# Fitting a nanobody to a single-stranded DNA-binding protein

A surface that mixes charged and aromatic side chains poses a chemical problem: a binder has to cover the nonpolar parts without leaving buried charges unpaired. The site here, on the single-stranded DNA-binding protein of Mycobacteroides, presented such a mixture across its strands and loops.

Target sequence: MPTTLTFIGNLAADPDLRFTPNGTAVAHFTLIDTPRKFDKQTNEFKDGEPIRQRVVVWGDQAENIAETATKGMRLWAIGHLEQRPEFEKDGEKIRPAVELNAEEVGPSLKWATATVTKATRKKAQG

Starting nanobody: QVQLVESGGGPVEAGGSLRLSCAASGRVSGYYDMAWFRQAPGKEREFLSVLDLEYGFTSIADSVKGRFTMSRDPAKITVYLQMNGLKPEDTAVYYCAARPKDGDSSFRSPSSYDDWGQGTQVTVSS

This is the structural model for those sequences.
């Protein structure tokens, strides 16, 4: 049974949009959630350790999020966690971070507004 | 540490083709991106293309889309840049670069790449 996750955070860098040899779009990006923690010594809230989640998006949605989102934008992603296989790097075994394979992504409207445009240019309108 | 060696540059007539190669050695694996950049005299380094070594997913800069193609040799850690329809404005030093895929920075930014080749000169005459 796949592990589902909803992750909301700020985009660490512009989405990494690429294409498979067959032309299918894929986007990778990282969302960052930085919790606020009360510091008893200063009697103030400060940033806690950031929580980083790598996300993968496929197909038309990959192109759409890459066109929509830029570094720092607050996004949400809903999908399933996937552990990529262990591999060797310089004779050492490396376990990659889990990825959130997103079923859907979108901008967060908690602190922002958005104008939505129907995707037409690369969706074969005709 | 990754060592990168470009080859295949040289003079070519306008309209001609060249195929650049970049062989990687050292601590490089499928966990890396390899990219091509170029720098014309008096200009900043320009992103051309990126390929991930694990799956071969690519992105090509709009300025050369349709003329340049990036590929890899699956048996070696070698990537190629096939350049067709060359124009005098393609005259530049062409650089191969490599980075780990787990970074959050844009693959278009030269600063996101840890390792660079020495470059190979491409000169397109009219």

All structures and outcomes here came from computed predictions of the interface, not from measurements. Each variant was compared with the parent, meaning the best design up to that point. Numbering is sequential along each chain, without an antibody scheme, and residues belong to the binder unless marked as the target's.

## Tyr31→Ile

Basically, Tyr31→Ile pushed predicted binding downward. In CDR1, the tyrosine had rested against target Phe87, whereas isoleucine only grazed target Lys89. Ser59 gained a hydrogen bond to the backbone of target Leu17, and the contacts alone did not settle why the balance was unfavorable. The parent was kept.

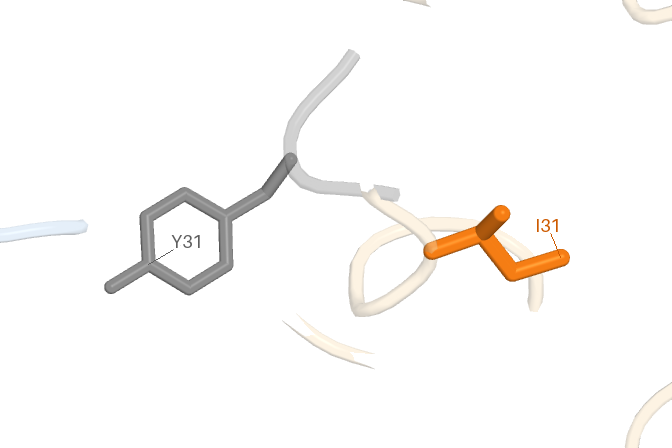
Tyr31→Ile, with the old binder laid onto the new pose; old side chains are gray, new ones orange, and target residues, when close enough to be drawn, blue. The close-ups each come from a single predicted structure, whose polar contacts are dashed; only those that persist from model to model count as bonds in the text.

## Arg27→Asn/Thr58→Met/Asp104→Ser

Following Arg27→Asn/Thr58→Met/Asp104→Ser, the nanobody was predicted to bind about as strongly as before. In CDR3, Ser104 gave up a salt bridge to target Arg52 and a hydrogen bond to target Thr30. New packing, of Asn27 against target Asp90 and Phe57 against target His28, may have compensated. The parent stayed.

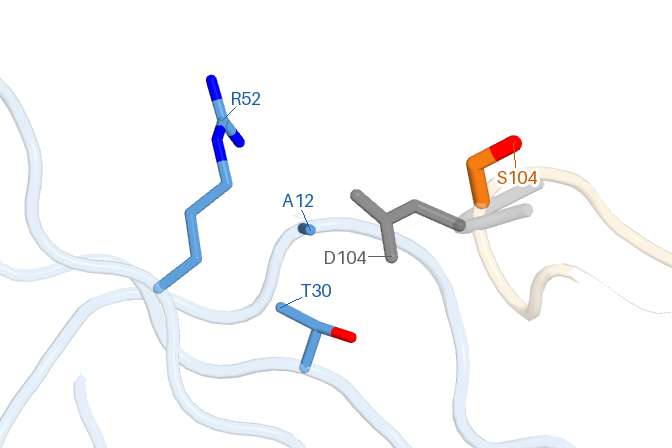
Asp104→Ser beside target Ala12, Thr30 and Arg52.

## Thr58→Ser

The Thr58→Ser variant's modelled affinity probably rose above the parent's. This CDR2 position made a backbone-to-backbone hydrogen bond with target Phe19 both before and after, so the contacts did not explain the benefit of removing a methyl group. Ser58 was carried forward.

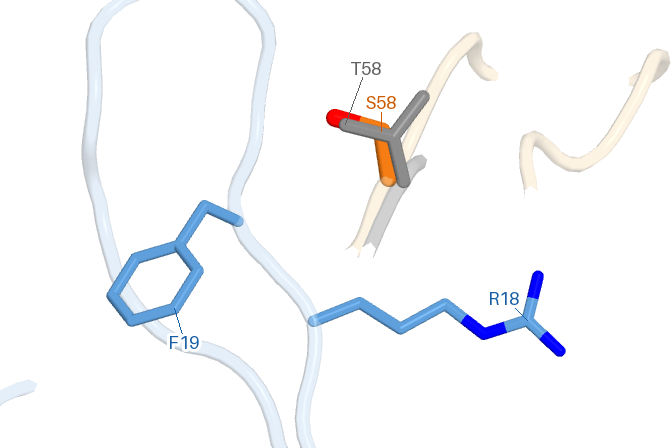
Thr58→Ser beside target Arg18 and Phe19.

## Tyr55→Met/Lys101→Thr/Gly103→Trp

The Tyr55→Met/Lys101→Thr/Gly103→Trp change seemed to help predicted binding. Where glycine had offered no side chain, Trp103 spread its ring against target Asp16, His28 and Arg54. Thr101 removed a positive charge near target Arg84, while Met55 made only glancing contacts.

The pose shifted, bringing Phe57 onto target His28 and breaking the salt bridge from Asp104 to target Arg52. Added packing and reduced repulsion were both plausible causes, though neither was isolated. All three replacements entered the parent.

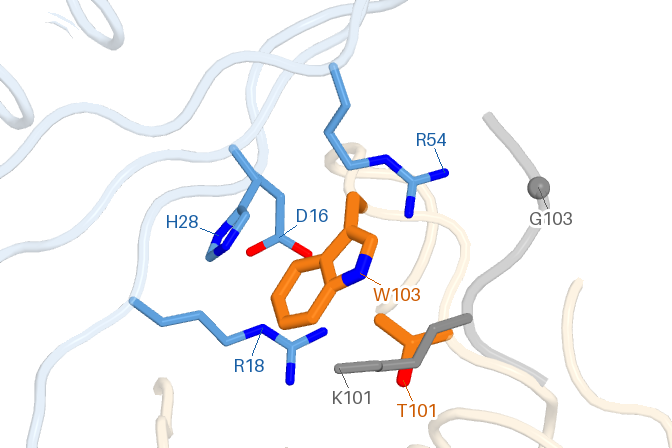
Gly103→Trp and Lys101→Thr with target Asp16, Arg18, His28 and Arg54, the old binder laid onto the new pose.

## Asp33→Leu/Asp104→Arg

Asp33→Leu/Asp104→Arg pushed predicted binding sharply downward. No reliable placement emerged, so the new contacts were unknown. Asp33 had formed a salt bridge with target Arg18, and Asp104 had lain against target Ala13. Removing two acids and adding a positive charge plausibly clashed with this arginine-rich surface. The variant was discarded.

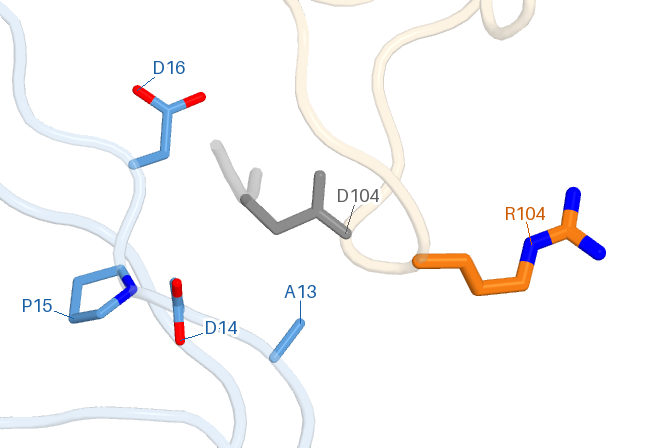
Asp104→Arg, laid onto the parent's pose, near target Ala13, Asp14, Pro15 and Asp16.

## Asp52→Glu/Ser59→Pro/Phe107→Leu

Following Asp52→Glu/Ser59→Pro/Phe107→Leu, the nanobody was expected to bind far more weakly. Locally, little looked amiss: Pro59 met target Leu17, and Leu107 still reached target Asp16. However, the pose moved, and Val50 and Phe57 came off target Arg18 while Tyr31 left target Phe87. The cost may therefore have arisen away from the replacements themselves, none of which was kept.

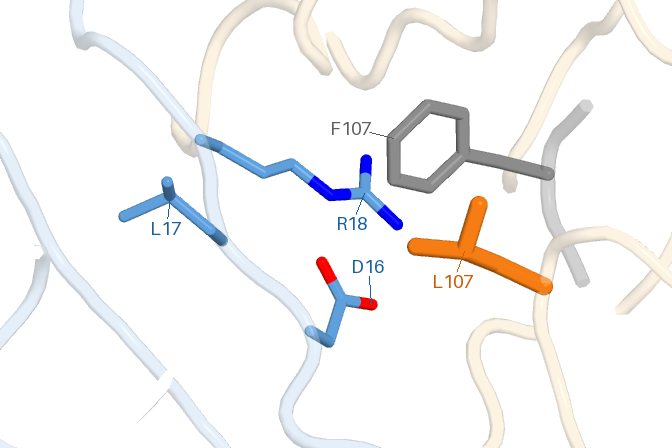
Phe107→Leu beside target Asp16, Leu17 and Arg18.

## Tyr31→Phe/Leu51→Met

The Tyr31→Phe/Leu51→Met variant's computed affinity probably stayed level with the parent's. Lacking the hydroxyl, Phe31 still lay against target Phe87 and also reached target Arg84, while position 51 remained marginal. Asp104 regained its salt bridge to target Arg52 without a net benefit, and the parent stood.

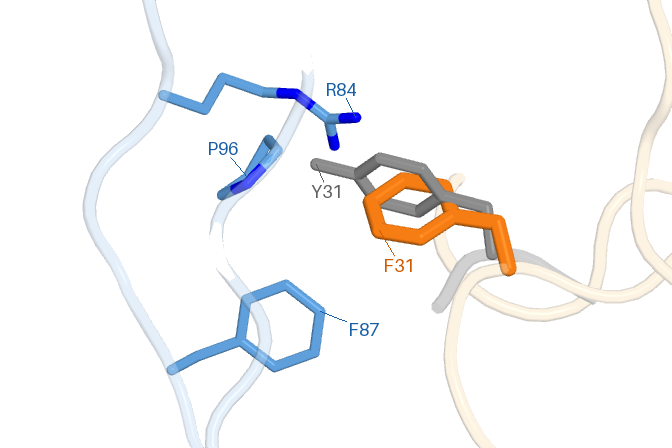
Tyr31→Phe with target Arg84, Phe87 and Pro96.

## Val50→Tyr/Phe57→Leu

The Val50→Tyr/Phe57→Leu change seemed to hurt predicted binding badly. Tyr50 hydrogen-bonded to target Arg18, but Asp33 lost its salt bridge to that residue, perhaps displaced by the added bulk. Leu57 lost the phenylalanine's contacts with target His28 and Trp58. Extra packing by Trp103 did not rescue the variant, which was dropped.

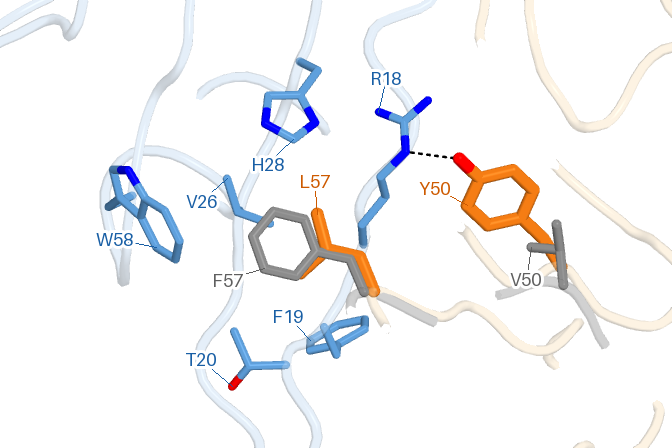
Phe57→Leu and Val50→Tyr among target Arg18, Thr20, Val26, His28 and Trp58.

## Ser58→Pro/Trp103→Tyr

Basically, Ser58→Pro/Trp103→Tyr drove predicted binding far downward, leaving no trustworthy pose. Proline lacks an amide hydrogen and restricts the backbone, so it may have disrupted the pairing with target Phe19. Tyrosine also offered a smaller ring for target Asp16, His28 and Arg54. These effects could not be separated, and the parent remained.

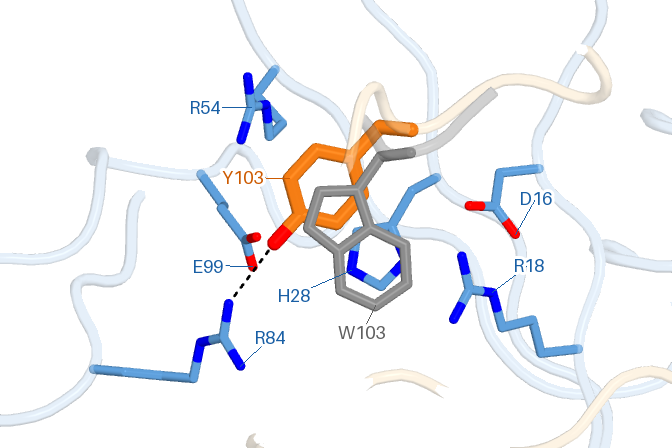
Trp103→Tyr with target Asp16, Arg18, His28 and Arg54.

## Arg27→Ser/Tyr31→Ser/Arg99→Asn

After Arg27→Ser/Tyr31→Ser/Arg99→Asn, the modelled nanobody bound about as strongly as before. The pose shifted, and none of the new residues held a lasting contact. Losing Tyr31's packing against target Phe87 may have been offset by removing Arg99's positive charge from beside target Arg18, or neither mattered much. Nothing was carried forward.

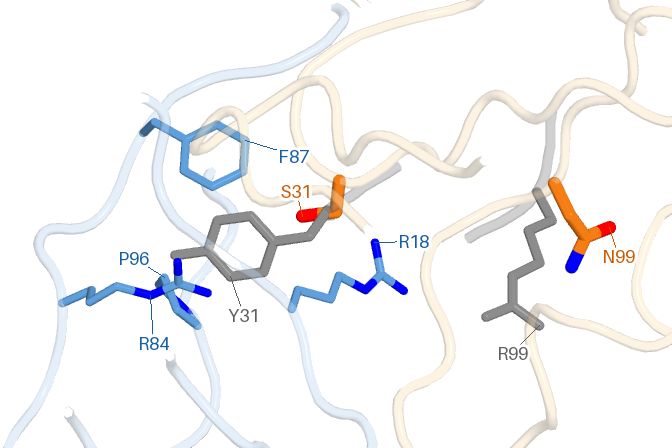
Tyr31→Ser and Arg99→Asn with target Arg18, Arg84, Phe87 and Pro96.

## Gly26→Ser/Ser58→Glu/Asp104→Thr

The Gly26→Ser/Ser58→Glu/Asp104→Thr variant's predicted affinity probably sank below the parent's. Glu58 preserved the backbone bond to target Phe19, and position 104 moved from target Ala13 to target Ala12. Target Asp16 gained a salt bridge with Arg99 but also sat near the like-charged Asp33. These mixed changes gave no clear cause, and the parent was retained.

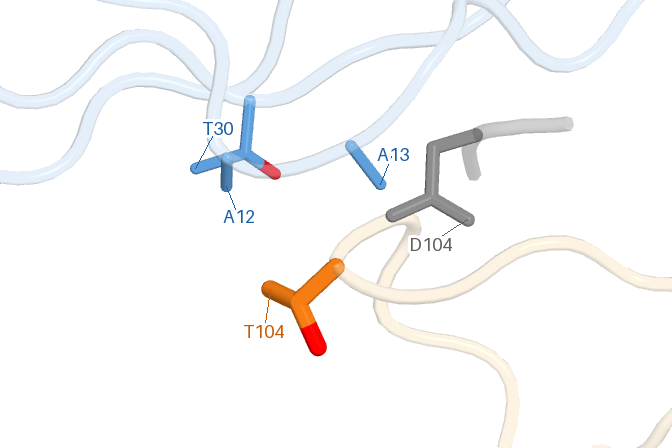
Asp104→Thr near target Ala12, Ala13 and Thr30, the old binder laid onto the new pose.

## Pro100→Glu/Ser112→Asn

The Pro100→Glu/Ser112→Asn change seemed to help in the prediction. Proline had made no stable contact, whereas Glu100 formed a salt bridge from CDR3 to target Lys89. Position 112 had no steady partner in either form, making the charge pair the likelier explanation. Both replacements joined the parent.

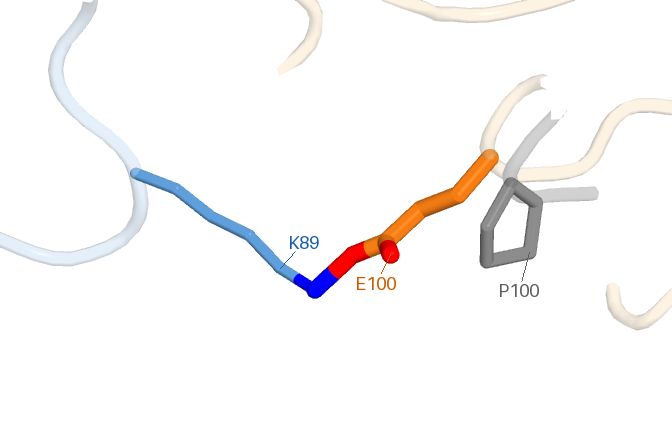
Pro100→Glu with target Lys89.

## Gly30→Ser/Tyr31→Phe

Basically, Gly30→Ser/Tyr31→Phe moved predicted binding nowhere. In this parent, Tyr31 nestled against target Arg84, Phe87 and Pro96 and hydrogen-bonded to the backbone of target Pro85. Phe31 kept only the contact with target Phe87, though a new salt bridge from Glu54 to target Arg84 may have compensated. The parent was unchanged.

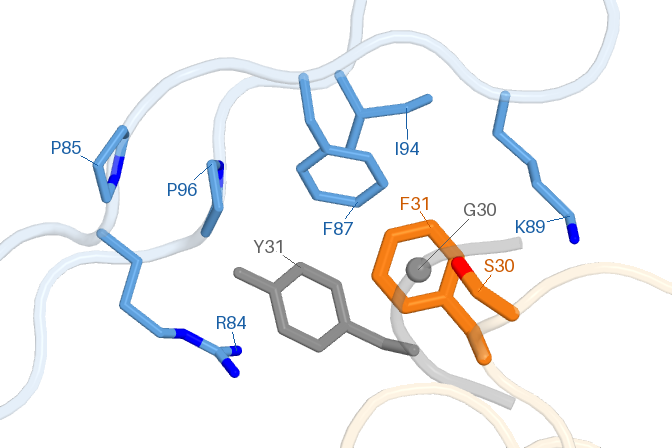
Tyr31→Phe and Gly30→Ser near target Arg84, Pro85, Phe87 and Pro96.

## Tyr31→Leu/Phe57→Ser/Trp103→Leu

Following Tyr31→Leu/Phe57→Ser/Trp103→Leu, the nanobody was predicted to bind more weakly. Leu31 had no steady partner, Ser57 retained only target Thr20, and Leu103 held target His28 and Arg54 but lost target Asp16 and Arg18. Phe107 also left target Arg18. Removing three aromatic side chains apparently thinned the packing too much, and the variant was set aside.

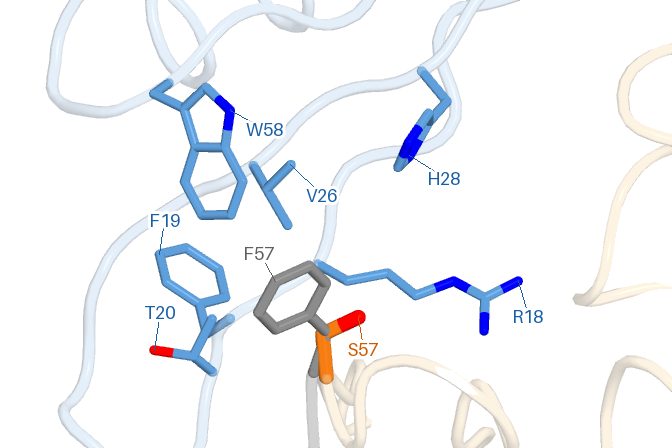
Phe57→Ser among target Arg18, Thr20, Val26, His28 and Trp58.

## Ser58→Thr/Thr101→Lys/Trp103→Gly

The Ser58→Thr/Thr101→Lys/Trp103→Gly variant's computed affinity probably fell below the parent's. All three replacements restored starting residues. Gly103 merely brushed target Thr30 and Arg54 where tryptophan had packed broadly, and Lys101 found no stable partner. Lost packing was a plausible cause, but threonine at 58 had already fared worse than serine on its own. The parent stayed.

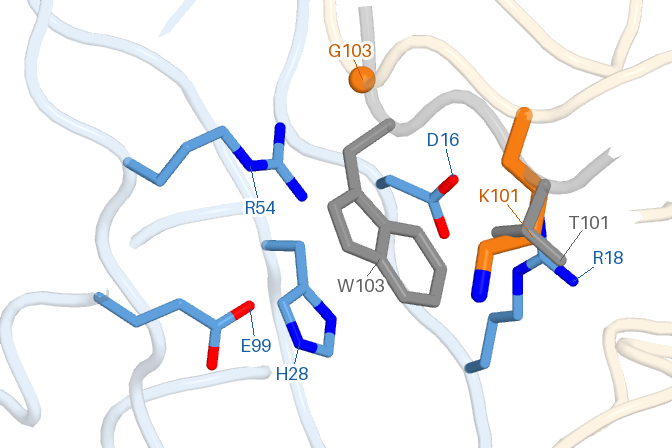
Trp103→Gly and Thr101→Lys with target Asp16, Arg18, His28 and Arg54.

## Glu100→Ser

The Glu100→Ser change seemed to hurt predicted binding. The salt bridge to target Lys89 disappeared, along with some packing by Tyr31 and Trp103. New salt bridges, from Glu54 to target Arg84 and from Asp102 to target Arg54, did not make up the difference. This single replacement supported a role for Glu100 itself, which was kept.

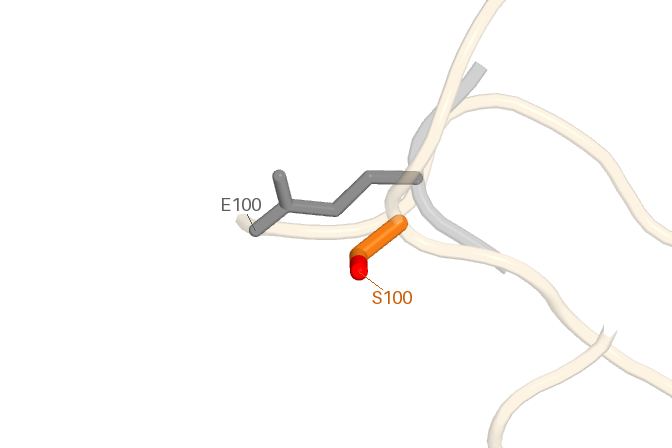
Glu100→Ser, with the old binder laid onto the new pose and no target residue close enough to draw.

## Tyr31→Leu

Basically, Tyr31→Leu left predicted binding where it was. Leucine only skimmed target Arg84, giving up the tyrosine's packing and its hydrogen bond to target Pro85. Those contacts thus appeared to contribute less than their extent suggested. The parent was retained.

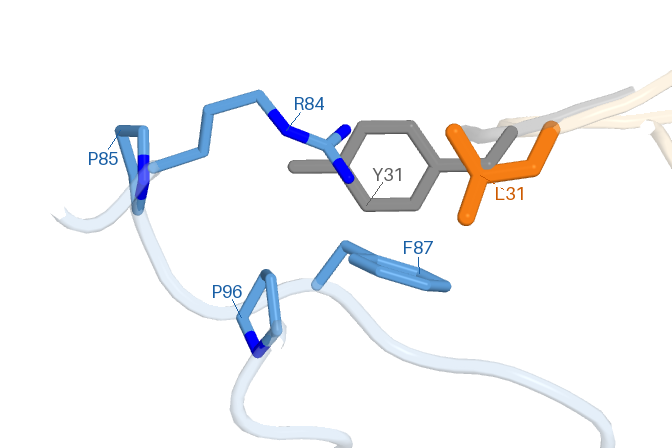
Tyr31→Leu near target Arg84, Pro85, Phe87 and Pro96.

## The resulting design

The best design carried Tyr55→Met/Thr58→Ser/Pro100→Glu/Lys101→Thr/Gly103→Trp/Ser112→Asn. It was predicted to bind far better than the starting nanobody, with a confidently modelled interface.

Final sequence: QVQLVESGGGPVEAGGSLRLSCAASGRVSGYYDMAWFRQAPGKEREFLSVLDLEMGFSSIADSVKGRFTMSRDPAKITVYLQMNGLKPEDTAVYYCAARETDWDSSFRSPSNYDDWGQGTQVTVSS

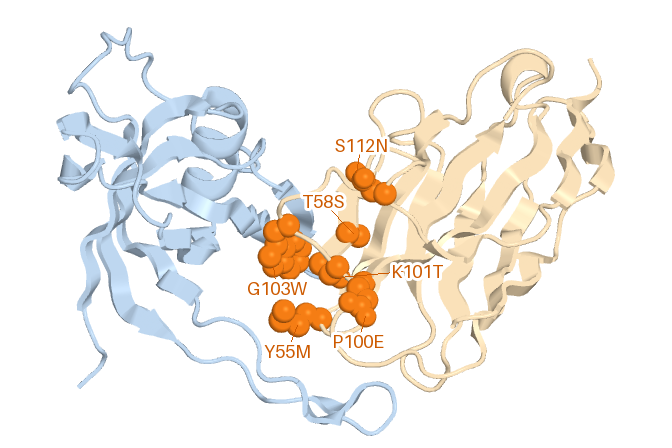
The whole final complex, with the target pale blue, the binder pale orange and side chains that differ from the start as orange spheres.

## What this target wants from a binder

The predictions favored an interface built around target Arg18, with Asp33 pairing its charge and Val50, Phe57, Trp103 and Phe107 packed around it. Large aromatic side chains suited positions 57 and 103, plausibly because flat rings lie well against arginines and other rings. Phe57 extended to target His28 and Trp58, and Trp103 to target Asp16, His28 and Arg54. Evidence for these core positions came from combined replacements, so their individual shares remained uncertain.

Single replacements favored glutamate at 100, opposite target Lys89, and serine at 58, whose backbone paired with target Phe19. Position 31 was more permissive: variants with phenylalanine, leucine or serine could hold level, although isoleucine did not.

The predictions argued against shrinking the rings at 57, 103 or 107, enlarging Val50, placing proline at 58 or 59, and trading the acids at 33 and 104 for hydrophobic or positive residues. Overall, they favored broad aromatic cover over the target's strands, with acidic side chains facing target Arg18 and Lys89.